The target was a bacterial PurM-like N-terminal domain-containing protein.

Target sequence: MGYRGRDVEVVALSPEQCLVVACDACGAIGAKELDAVQVSPYIVGIFTTRVALMEILATGAEPVALTVTVANEPFPTGGEVIAGVRDELATIGKRDLPLAISTEKNIPTRQTGVGITLVGAVEKERLRVGCSRPGDCVYSLGWPKVGAEVVVDDGKAIARADHVQALLAHPGVHEVLPVGSKGIRAEAEKLAAAVHCRICEWQSVAGLDLDKSAGPSTCLVFTAGPKPPEIAGAPIHYLGRLSESAG

Starting minibinder sequence: GRAELFERFIDVLVKDFGVPTREKARKLLEKYLKKYSKILKKLGGGASINEIYRAAMKVAKDESEAEQAAASLALLALMMLRNDDDDDDR

A model of the two together, with the target as the first chain:
């Protein structure tokens, strides 16, 4: 289990400073013979980075360093993965983040395996975890997408790392949680439970399947006051309201 | 656009793969763009991504790491640009 139900760990460095650590892994997705999903390793670099990056950013932490481990040959797999990592980091102005890179230079492999760890830093008092309150409105951002749906998306339908930054910069937003394989409903309930709340007044939103996997963080859940922030081109939907749990 | 994509890949070659200068990275990228344009035309539209990459890596198999990195990113650039052109054409 991660820190307060999140897919991160938080490590105190001092009374004032924390490291926040997130990771993601991608297996059998790439351009190798036995990959179950055939895509360029560049795409793997993008989305594996995005998952870890959105978890870090959602805590309010600033990225500090990233590791990339590629259980495959440095070329072409490693090279393409790194290009994807750099392009994803560039979306939030972090193209030059220090990377520690390891690839498999000796053993031939027939299936892609990539792991990414991202380390961020944040002042303890600025950590944006557990900041939701009874009475908050609960929203989603993005349409849940999986597999090939993610690859063909034009970037307007799914959540991105810059959406997390924009939400947390808005004074009315209290907390942001990326949504992956468990789907919007499960993650929204997890966010509520972490602050001893439940979600009431659930809304039915046409076309939004709250139980569908959101794949590689293609959705966010966030809590805010009564007016949702407007983010250009981002599909935001009201889901319900936080209410204190009876006990 | 195209120019921005190539500059990003040149950055990766210099920063992450030890190519000593941007000029050398650009020359290597251009070298392999030309080679892989010919290979992609020869393979045709029915080849899987795995088949394309395997054929392409035979060209750079015994070359230096800098050459192999440039070859990899050149192929990636061509694959990305073909998809954009196909969408525009249809």
């Amino acid at each position: 289990m991660g820190y307060r139900g999140r897919d991160v760990e938080v490590v105190a460095l001092s009374p004032e400073q924390c490291l926040v650590v997130a990771c993601d892994a991608c297996g059998a997705i790439g351009a190798k013979e036995l990959d179950a999903v055939q895509v360029s390793p560049y795409i793997v670099g993008i989305f594996t980075t995005r998952v870890a990056l959105m978890e870090i950013l959602a805590t309010g932490a600033e990225p500090v360093a990233l590791t990339v481990t590629v259980a495959n040959e440095p070329f072409p797999t490693g090279g393409e993965v790194i290009a994807g990592v750099r392009d994803e980091l560039a979306t939030i102005g972090k193209r030059d983040l220090p990377l520690a890179i390891s690839t498999e230079k000796n053993i031939p492999t027939r299936q892609t395996g990539v792991g990414i760890t991202l380390v961020g830093a944040v002042e303890k008092e600025r950590l944006r975890v557990g900041c939701s309150r009874p009475g908050d409105c609960v929203y989603s951002l993005g349409w849940p997408k999986v597999g090939a749906e993610v690859v063909v998306d034009d970037g307007k339908a799914i959540a991105r790392a810059d959406h997390v930054q924009a939400l947390l910069a808005h004074p009315g937003v209290h907390e942001v949680l990326p949504v992956g394989s468990k789907g919007i409903r499960a993650e929204a309930e997890k966010l509520a439970a972490a602050v001893h709340c439940r979600i009431c007044e659930w809304q039915s939103v046409a076309g939004l399947d709250l139980d569908k996997s959101a794949g590689p963080s293609t959705c966010l859940v966030f809590t805010a006051g009564p007016k949702p922030p407007e983010i250009a081109g981002a599909p935001i939907h009201y889901l319900g309201r936080l209410s204190e749990s009876a006990g | 656009g195209r120019a921005e994509l190539f500059e990003r890949f040149i950055d990766v070659l210099v920063k992450d793969f030890g190519v000593p200068t941007r000029e050398k990275a650009r020359k290597l990228l251009e070298k392999y763009l030309k080679k892989y344009s010919k290979i992609l035309k020869k393979l045709g539209g029915g080849a899987s991504i795995n088949e394309i990459y395997r054929a392409a890596m035979k060209v750079a198999k015994d070359e230096s790491e800098a050459e192999q990195a440039a070859a990899s990113l050149a192929l990636l650039a061509l694959m990305m640009l073909r998809n954009d052109d196909d969408d525009d054409d249809r």

All structures and changes in binding reported here were predicted by computation, and none was measured.

## Mutant 1

Relative to the starting binder, p.Tyr53Lys with p.Gln68Tyr and p.Leu73Lys was predicted to be highly detrimental to binding. Binder Tyr53, in helix 3, had rested against target Ala31 and Pro76 and hydrogen-bonded to Glu80. In binder helix 4, Gln68 had met target Phe75, while Leu73 grazed target Gly79 and Ala83. The mutant had no reliable bound model, but putting charges on largely nonpolar surfaces may have been costly.

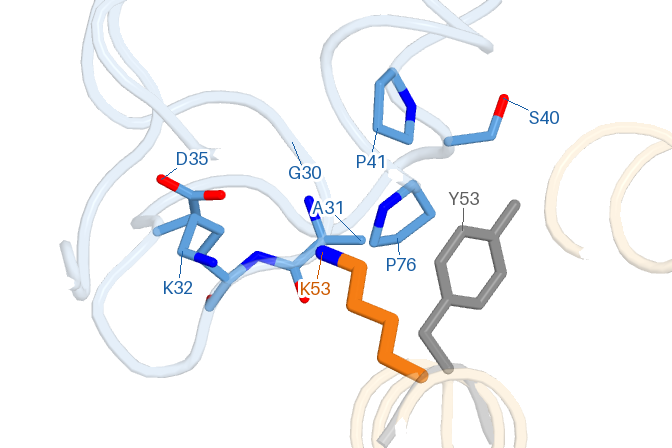
The p.Tyr53Lys substitution laid onto the earlier pose, old side chain gray and new orange, with target Ala31, Pro41 and Pro76 in blue. Throughout, dashed lines are the polar contacts of just the one model drawn; only those that persist from model to model count as bonds in the text.

## Mutant 2

Following p.Lys15Arg, p.Tyr53Phe and p.Glu65Asp, predicted binding was greatly reduced. Binder Lys15, in helix 1, had formed a salt bridge with target Asp96, and binder Glu65, in helix 4, had touched target Phe75. Although all three substitutions were conservative, no convincing complex emerged. One possible cause was that phenylalanine lacks the hydroxyl that had bonded to target Glu80.

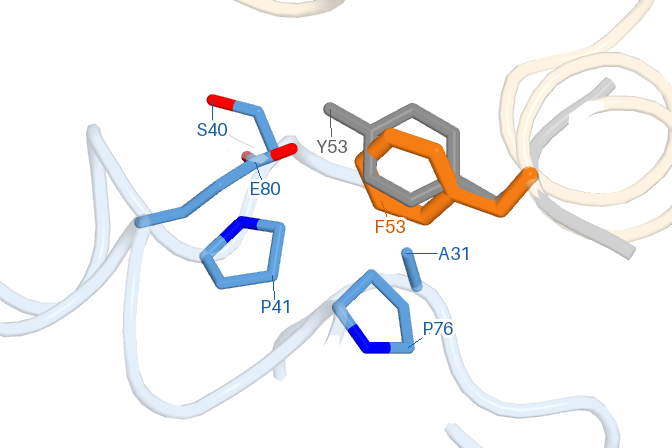
The p.Tyr53Phe substitution with target Ala31, Pro76 and Glu80.

## Mutant 3

Together, p.Phe9Ile, p.Asp11Glu and p.Glu65Phe seemed to hurt modelled binding. In binder helix 1, Phe9 had covered target Ala83, while Asp11 only brushed target Arg95. A ring at binder position 65 might have suited target Phe75, but the mutant's placement was too uncertain to tell.

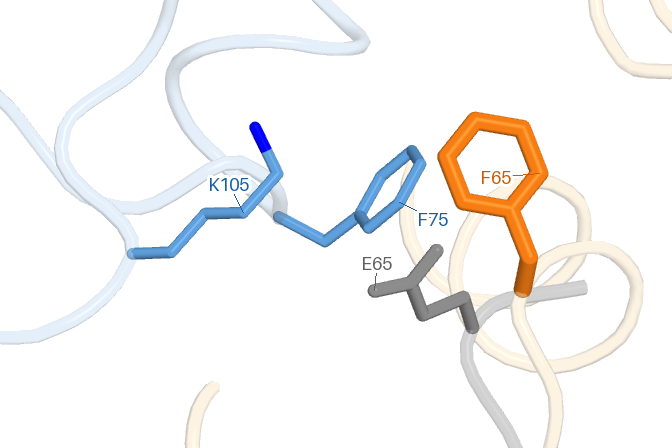
The p.Glu65Phe substitution with target Phe75 and Lys105.

## Mutant 4

Versus the current lead, still the starting design, the p.Tyr53Phe and p.Ala69Glu mutant was predicted to be much the weaker binder. It again lacked the hydroxyl for target Glu80, and a larger, charged side chain replaced binder Ala69 beside target Phe75. Either could explain why no dependable binding mode was found.

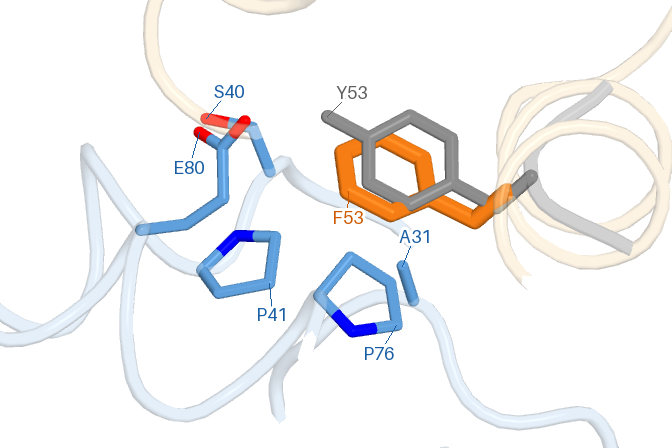
The p.Tyr53Phe substitution with target Pro41, Pro76 and Glu80.

## Mutant 5

Put simply, p.Met57Tyr with p.Leu76His was expected to make the binder stick far less tightly. Binder Met57, in helix 3, had lain against target Phe75 and Pro76, and binder Leu76, in helix 4, against target Tyr42 and Glu80. Polar histidine may have replaced leucine poorly, though the new contacts could not be established.

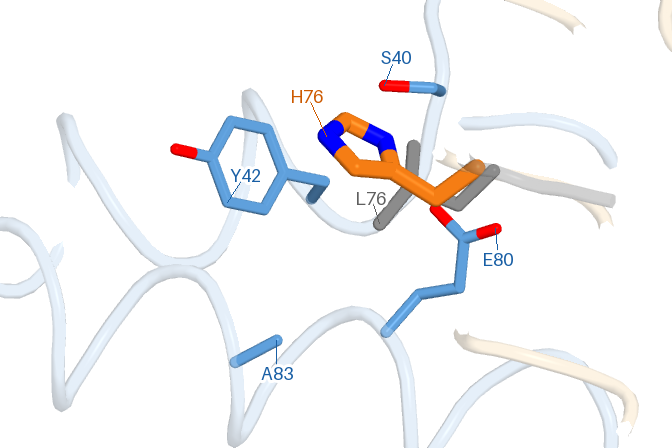
The p.Leu76His substitution with target Tyr42 and Glu80.

## Mutant 6

The pair p.Asp11Gln and p.Asn50Phe was predicted to be roughly neutral for binding relative to the current lead. Binder Gln11 gained a hydrogen bond to target Arg95. In binder helix 3, position 50 traded its hydrogen bond to the target Ala31 backbone for packing against target Lys32 and Glu33. Gains and losses may have cancelled, and neither substitution was kept.

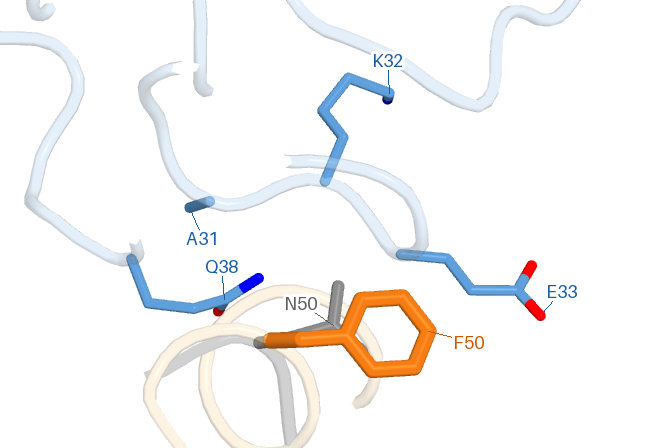
The p.Asn50Phe substitution with target Ala31, Lys32 and Glu33.

## Mutant 7

After p.Phe9Leu and p.Tyr53Met, computed binding fell sharply. Both binder positions stayed hydrophobic but lost their rings, and methionine could not reproduce tyrosine's hydrogen bond to target Glu80. No trustworthy complex was obtained, which suggested that hydrophobicity alone was insufficient at one or both sites.

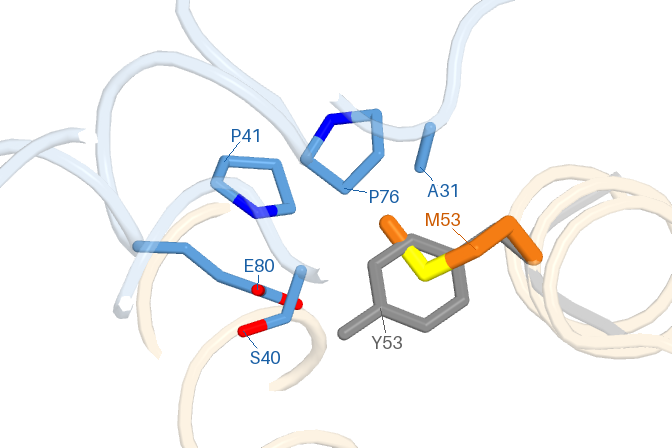
The p.Tyr53Met substitution with target Ala31, Pro76 and Glu80.

## Mutant 8

In combination, p.Ile49Leu, p.Asn50Gln and p.Met57Trp seemed to help predicted binding greatly. Binder residue 49 shifted from target Ala31, Gln38 and Ser40 to Val39. The longer binder Gln50 kept the hydrogen bond to the target Ala31 backbone and added one to target Gln38.

Binder Trp57 touched target Phe75 but no longer Pro76, and binder Tyr36 and Ala56 also came against Phe75. The longer polar reach and better enclosure of that ring may both have contributed. This mutant became the current lead.

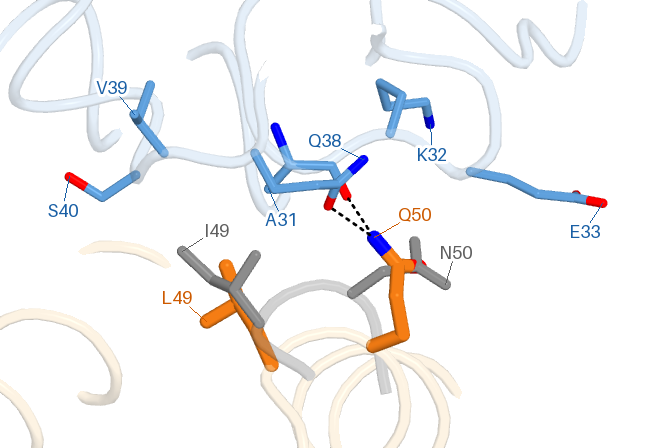
The p.Asn50Gln and p.Ile49Leu substitutions with target Ala31, Gln38 and Val39.

## Mutant 9

The mutant carrying p.Glu65Met, p.Leu73Met and p.Leu76Met was modelled as a far weaker binder than the current lead. In that lead, binder Glu65 made a salt bridge with target Lys105 and a hydrogen bond to Thr103, which methionine could not replace. Binder Leu73 had met target Gly79, and binder Leu76 target Tyr42 and Glu80. Packing may also have suffered, but the bound arrangement was unresolved.

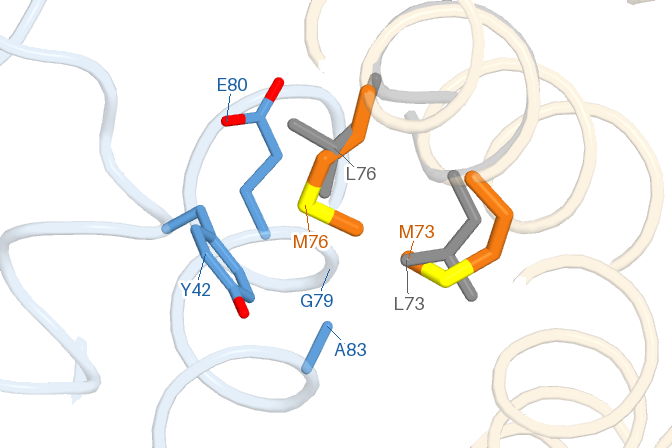
The p.Leu76Met and p.Leu73Met substitutions with target Tyr42, Gly79 and Glu80.

## Mutant 10

In short, p.Tyr53Lys, p.Ala56Ile and p.Ala71Leu loosened the binder's predicted grip. Binder Lys53 still touched target Pro76 but lost the Ala31 contact and the Glu80 hydrogen bond. Binder Ile56 and Leu71 stayed on target Phe75, whereas binder Tyr36 left it, perhaps crowded out. Binder Gln50 also lost its bond to target Gln38.

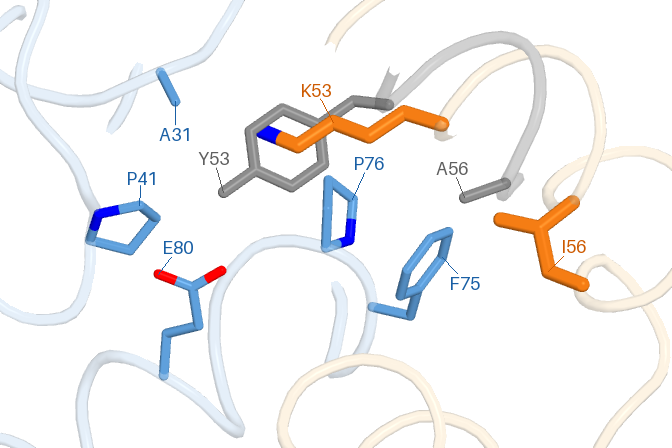
The p.Tyr53Lys and p.Ala56Ile substitutions with target Phe75, Pro76 and Glu80.

## Mutant 11

Relative to the current lead, p.Lys15Arg, p.Tyr53Arg and p.Ala56Pro were predicted to be detrimental to binding. Binder Arg53 formed a salt bridge with target Glu80. Binder Arg15 kept the bridge to target Asp96 but approached the like charge of target Arg86. Proline may have distorted binder helix 3, since binder Tyr36 and Trp57 left target Phe75 and binder Gln50 no longer bonded to target Gln38.

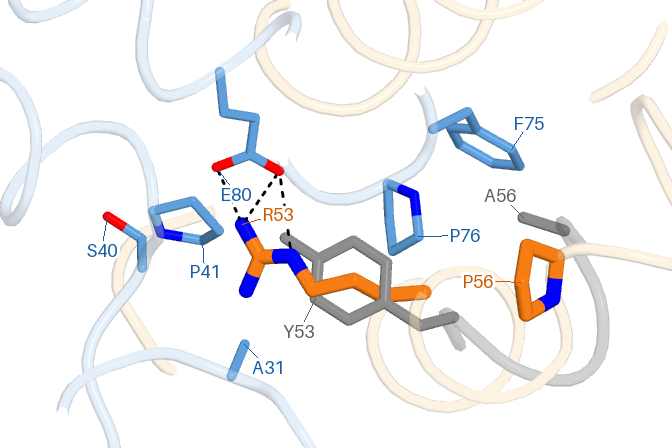
The p.Tyr53Arg and p.Ala56Pro substitutions with target Phe75, Pro76 and Glu80.

## Mutant 12

Following p.Phe9Tyr, p.Gln68Arg and p.Met80Leu, expected binding was much reduced. Binder Phe9 had contacted target Ala83, binder Gln68 target Pro74 and Phe75, and binder Met80 target Tyr42. An added hydroxyl, charge or branch might have fitted these surfaces badly, but without a credible complex the cause stayed open.

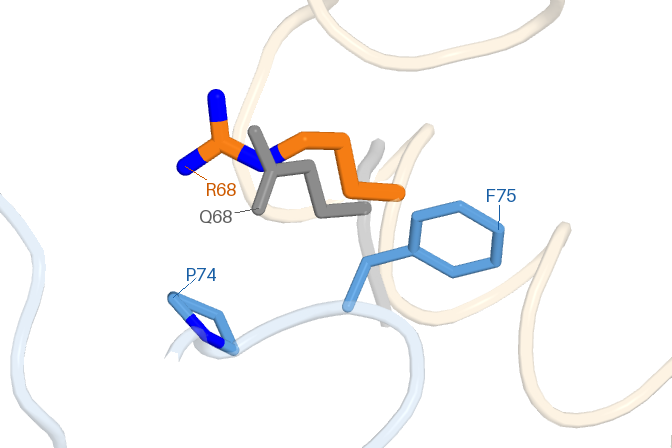
The p.Gln68Arg substitution with target Pro74 and Phe75.

## Mutant 13

The substitutions p.Leu49Gln and p.Ala66Gln appeared to help computed binding. Binder Gln49 stayed against target Val39 and hydrogen-bonded to its backbone, which a leucine side chain cannot do. Binder position 66, in helix 4, had no lasting target contact before or after, though an indirect effect remained possible. Both were carried into the current lead.

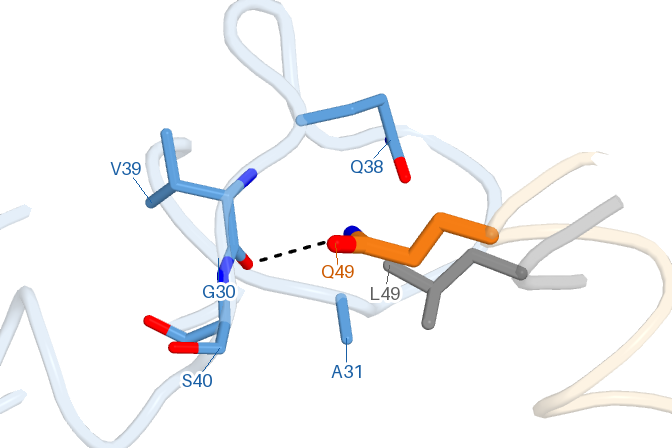
The p.Leu49Gln substitution with target Gln38, Val39 and Ser40.

## Mutant 14

Versus the current lead, the p.Gly45Pro, p.Ala56Gly and p.Ser72Ala mutant was predicted to be the stronger binder. Binder Ala72, in helix 4, gave up serine's hydrogen bonds to the target backbone but nestled against target Pro76 as well as Phe75 and Gly79. Binder Gly56 only skimmed target Phe75, and binder loop position 45 remained without persistent target contact. A better nonpolar fit or a stiffer loop may have helped. All three entered the current lead.

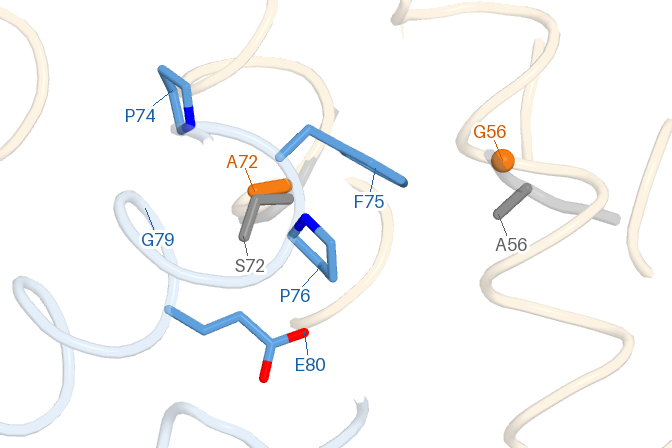
The p.Ser72Ala and p.Ala56Gly substitutions with target Phe75, Pro76 and Gly79.

## Mutant 15

With p.Gln49Leu and p.Leu75Ile, the binder was expected to stick about as tightly as before. Binder Gln49 had by now only a glancing contact with target Val39, and leucine restored packing there. Binder Ile75, in helix 4, largely withdrew from target Phe75. The contact changes were modest, and the current lead was retained.

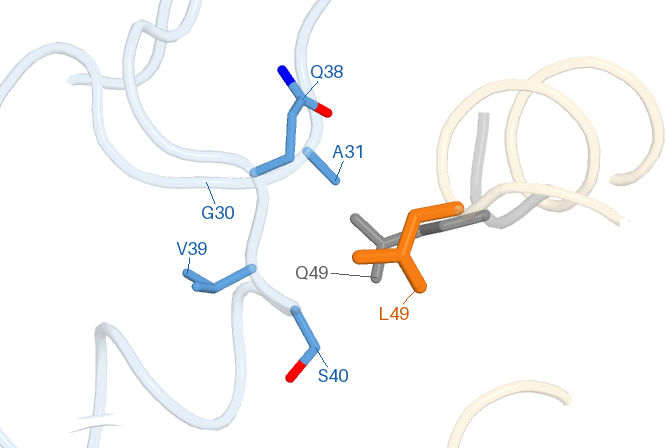
The p.Gln49Leu substitution with target Gln38, Val39 and Ser40.

## Mutant 16

Relative to the current lead, p.Thr21Ser with p.Gln49Leu was predicted to be about neutral for binding. Binder loop residue 21 had no stable target contact in either form, and binder Leu49 again met target Val39. Position 49 apparently tolerated either side chain here, which cautioned against crediting Gln49 alone for mutant 13. Neither substitution was kept.

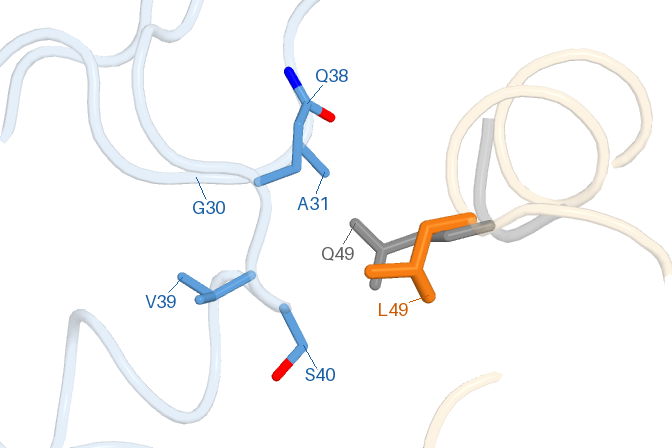
The p.Gln49Leu substitution with target Ala31, Gln38 and Val39.

## Mutant 17

After p.Phe9Val, p.Gln50Leu and p.Gly56Met, modelled binding dropped steeply. Binder Val9 offered less surface to target Ala83, binder Leu50 lacked the amide for target Gln38, and binder Met56 added bulk near target Phe75. The mutant could not be placed with confidence, so each remained only a possible cause.

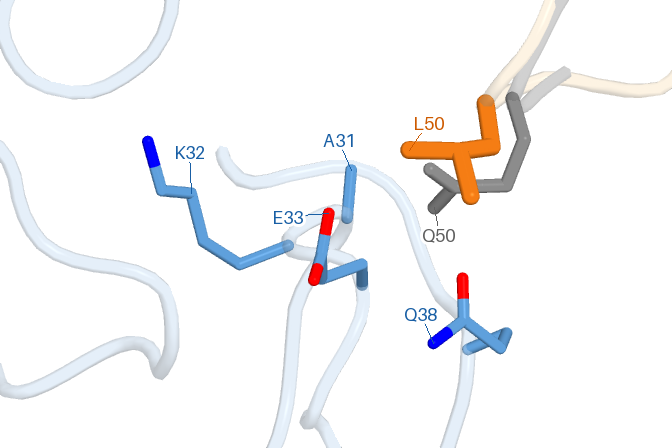
The p.Gln50Leu substitution with target Ala31 and Gln38.

## Mutant 18

Together, p.Tyr36Phe, p.Ala71Val and p.Ala72Val seemed to hurt predicted binding severely. Binder Tyr36 in helix 2 and both alanines in helix 4 had surrounded target Phe75. Valine is bulkier and less helix-friendly than alanine and may have disrupted this pocket, although no reliable model showed it and the lost hydroxyl could also have mattered.

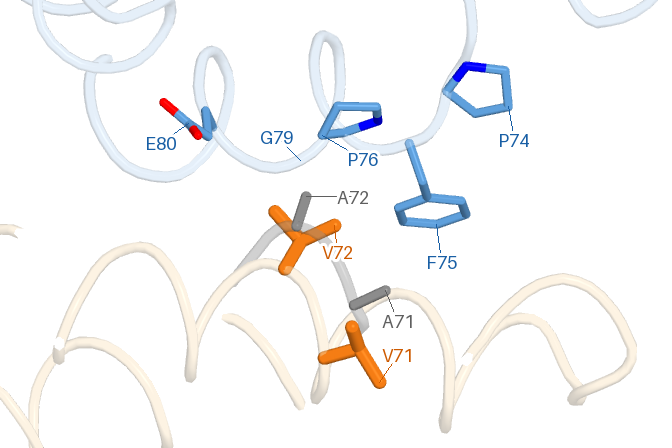
The p.Ala72Val and p.Ala71Val substitutions with target Phe75, Pro76 and Gly79.

## Final design

Mutant 14 was the overall best, with a confidently modelled interface and far better predicted binding than the start. It carried p.Gly45Pro, p.Ile49Gln, p.Asn50Gln, p.Ala56Gly, p.Met57Trp, p.Ala66Gln and p.Ser72Ala.

Final sequence: GRAELFERFIDVLVKDFGVPTREKARKLLEKYLKKYSKILKKLGPGASQQEIYRAGWKVAKDESEQEQAAAALALLALMMLRNDDDDDDR

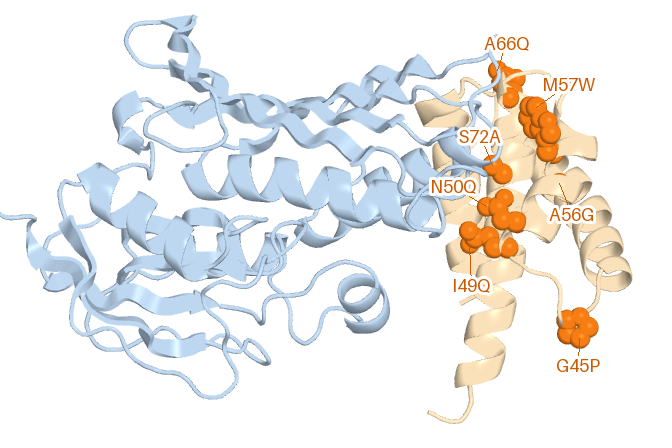
The final complex, target pale blue and binder pale orange, with side chains that differ from the start as orange spheres.

The predictions favored enclosing target Phe75 with binder Tyr36, Trp57, Gln68 and Leu75, alongside small residues at 56, 60, 71 and 72. Further nonpolar contact came from binder Phe9, Val12 and Phe17 on the target helix bearing Ile82 and Ala83, and from binder Leu76 and Met80 on target Tyr42.

For polar contacts, they favored tyrosine at binder position 53, with its ring on target Pro76 and its hydroxyl on Glu80, glutamine at 50 for target Gln38, and glutamate at 65 for target Thr103 and Lys105. Binder Arg8, Lys15 and Asp16 paired with target Asp87, Asp96 and Arg86, respectively. Binder position 49 accepted glutamine or leucine.

The predictions disfavored every mutant that replaced binder Phe9, Tyr53, Glu65, Gln68 or Leu76, or put larger nonpolar residues at 56, 71 or 72. Because substitutions always came in groups, these position-by-position preferences remained inferences.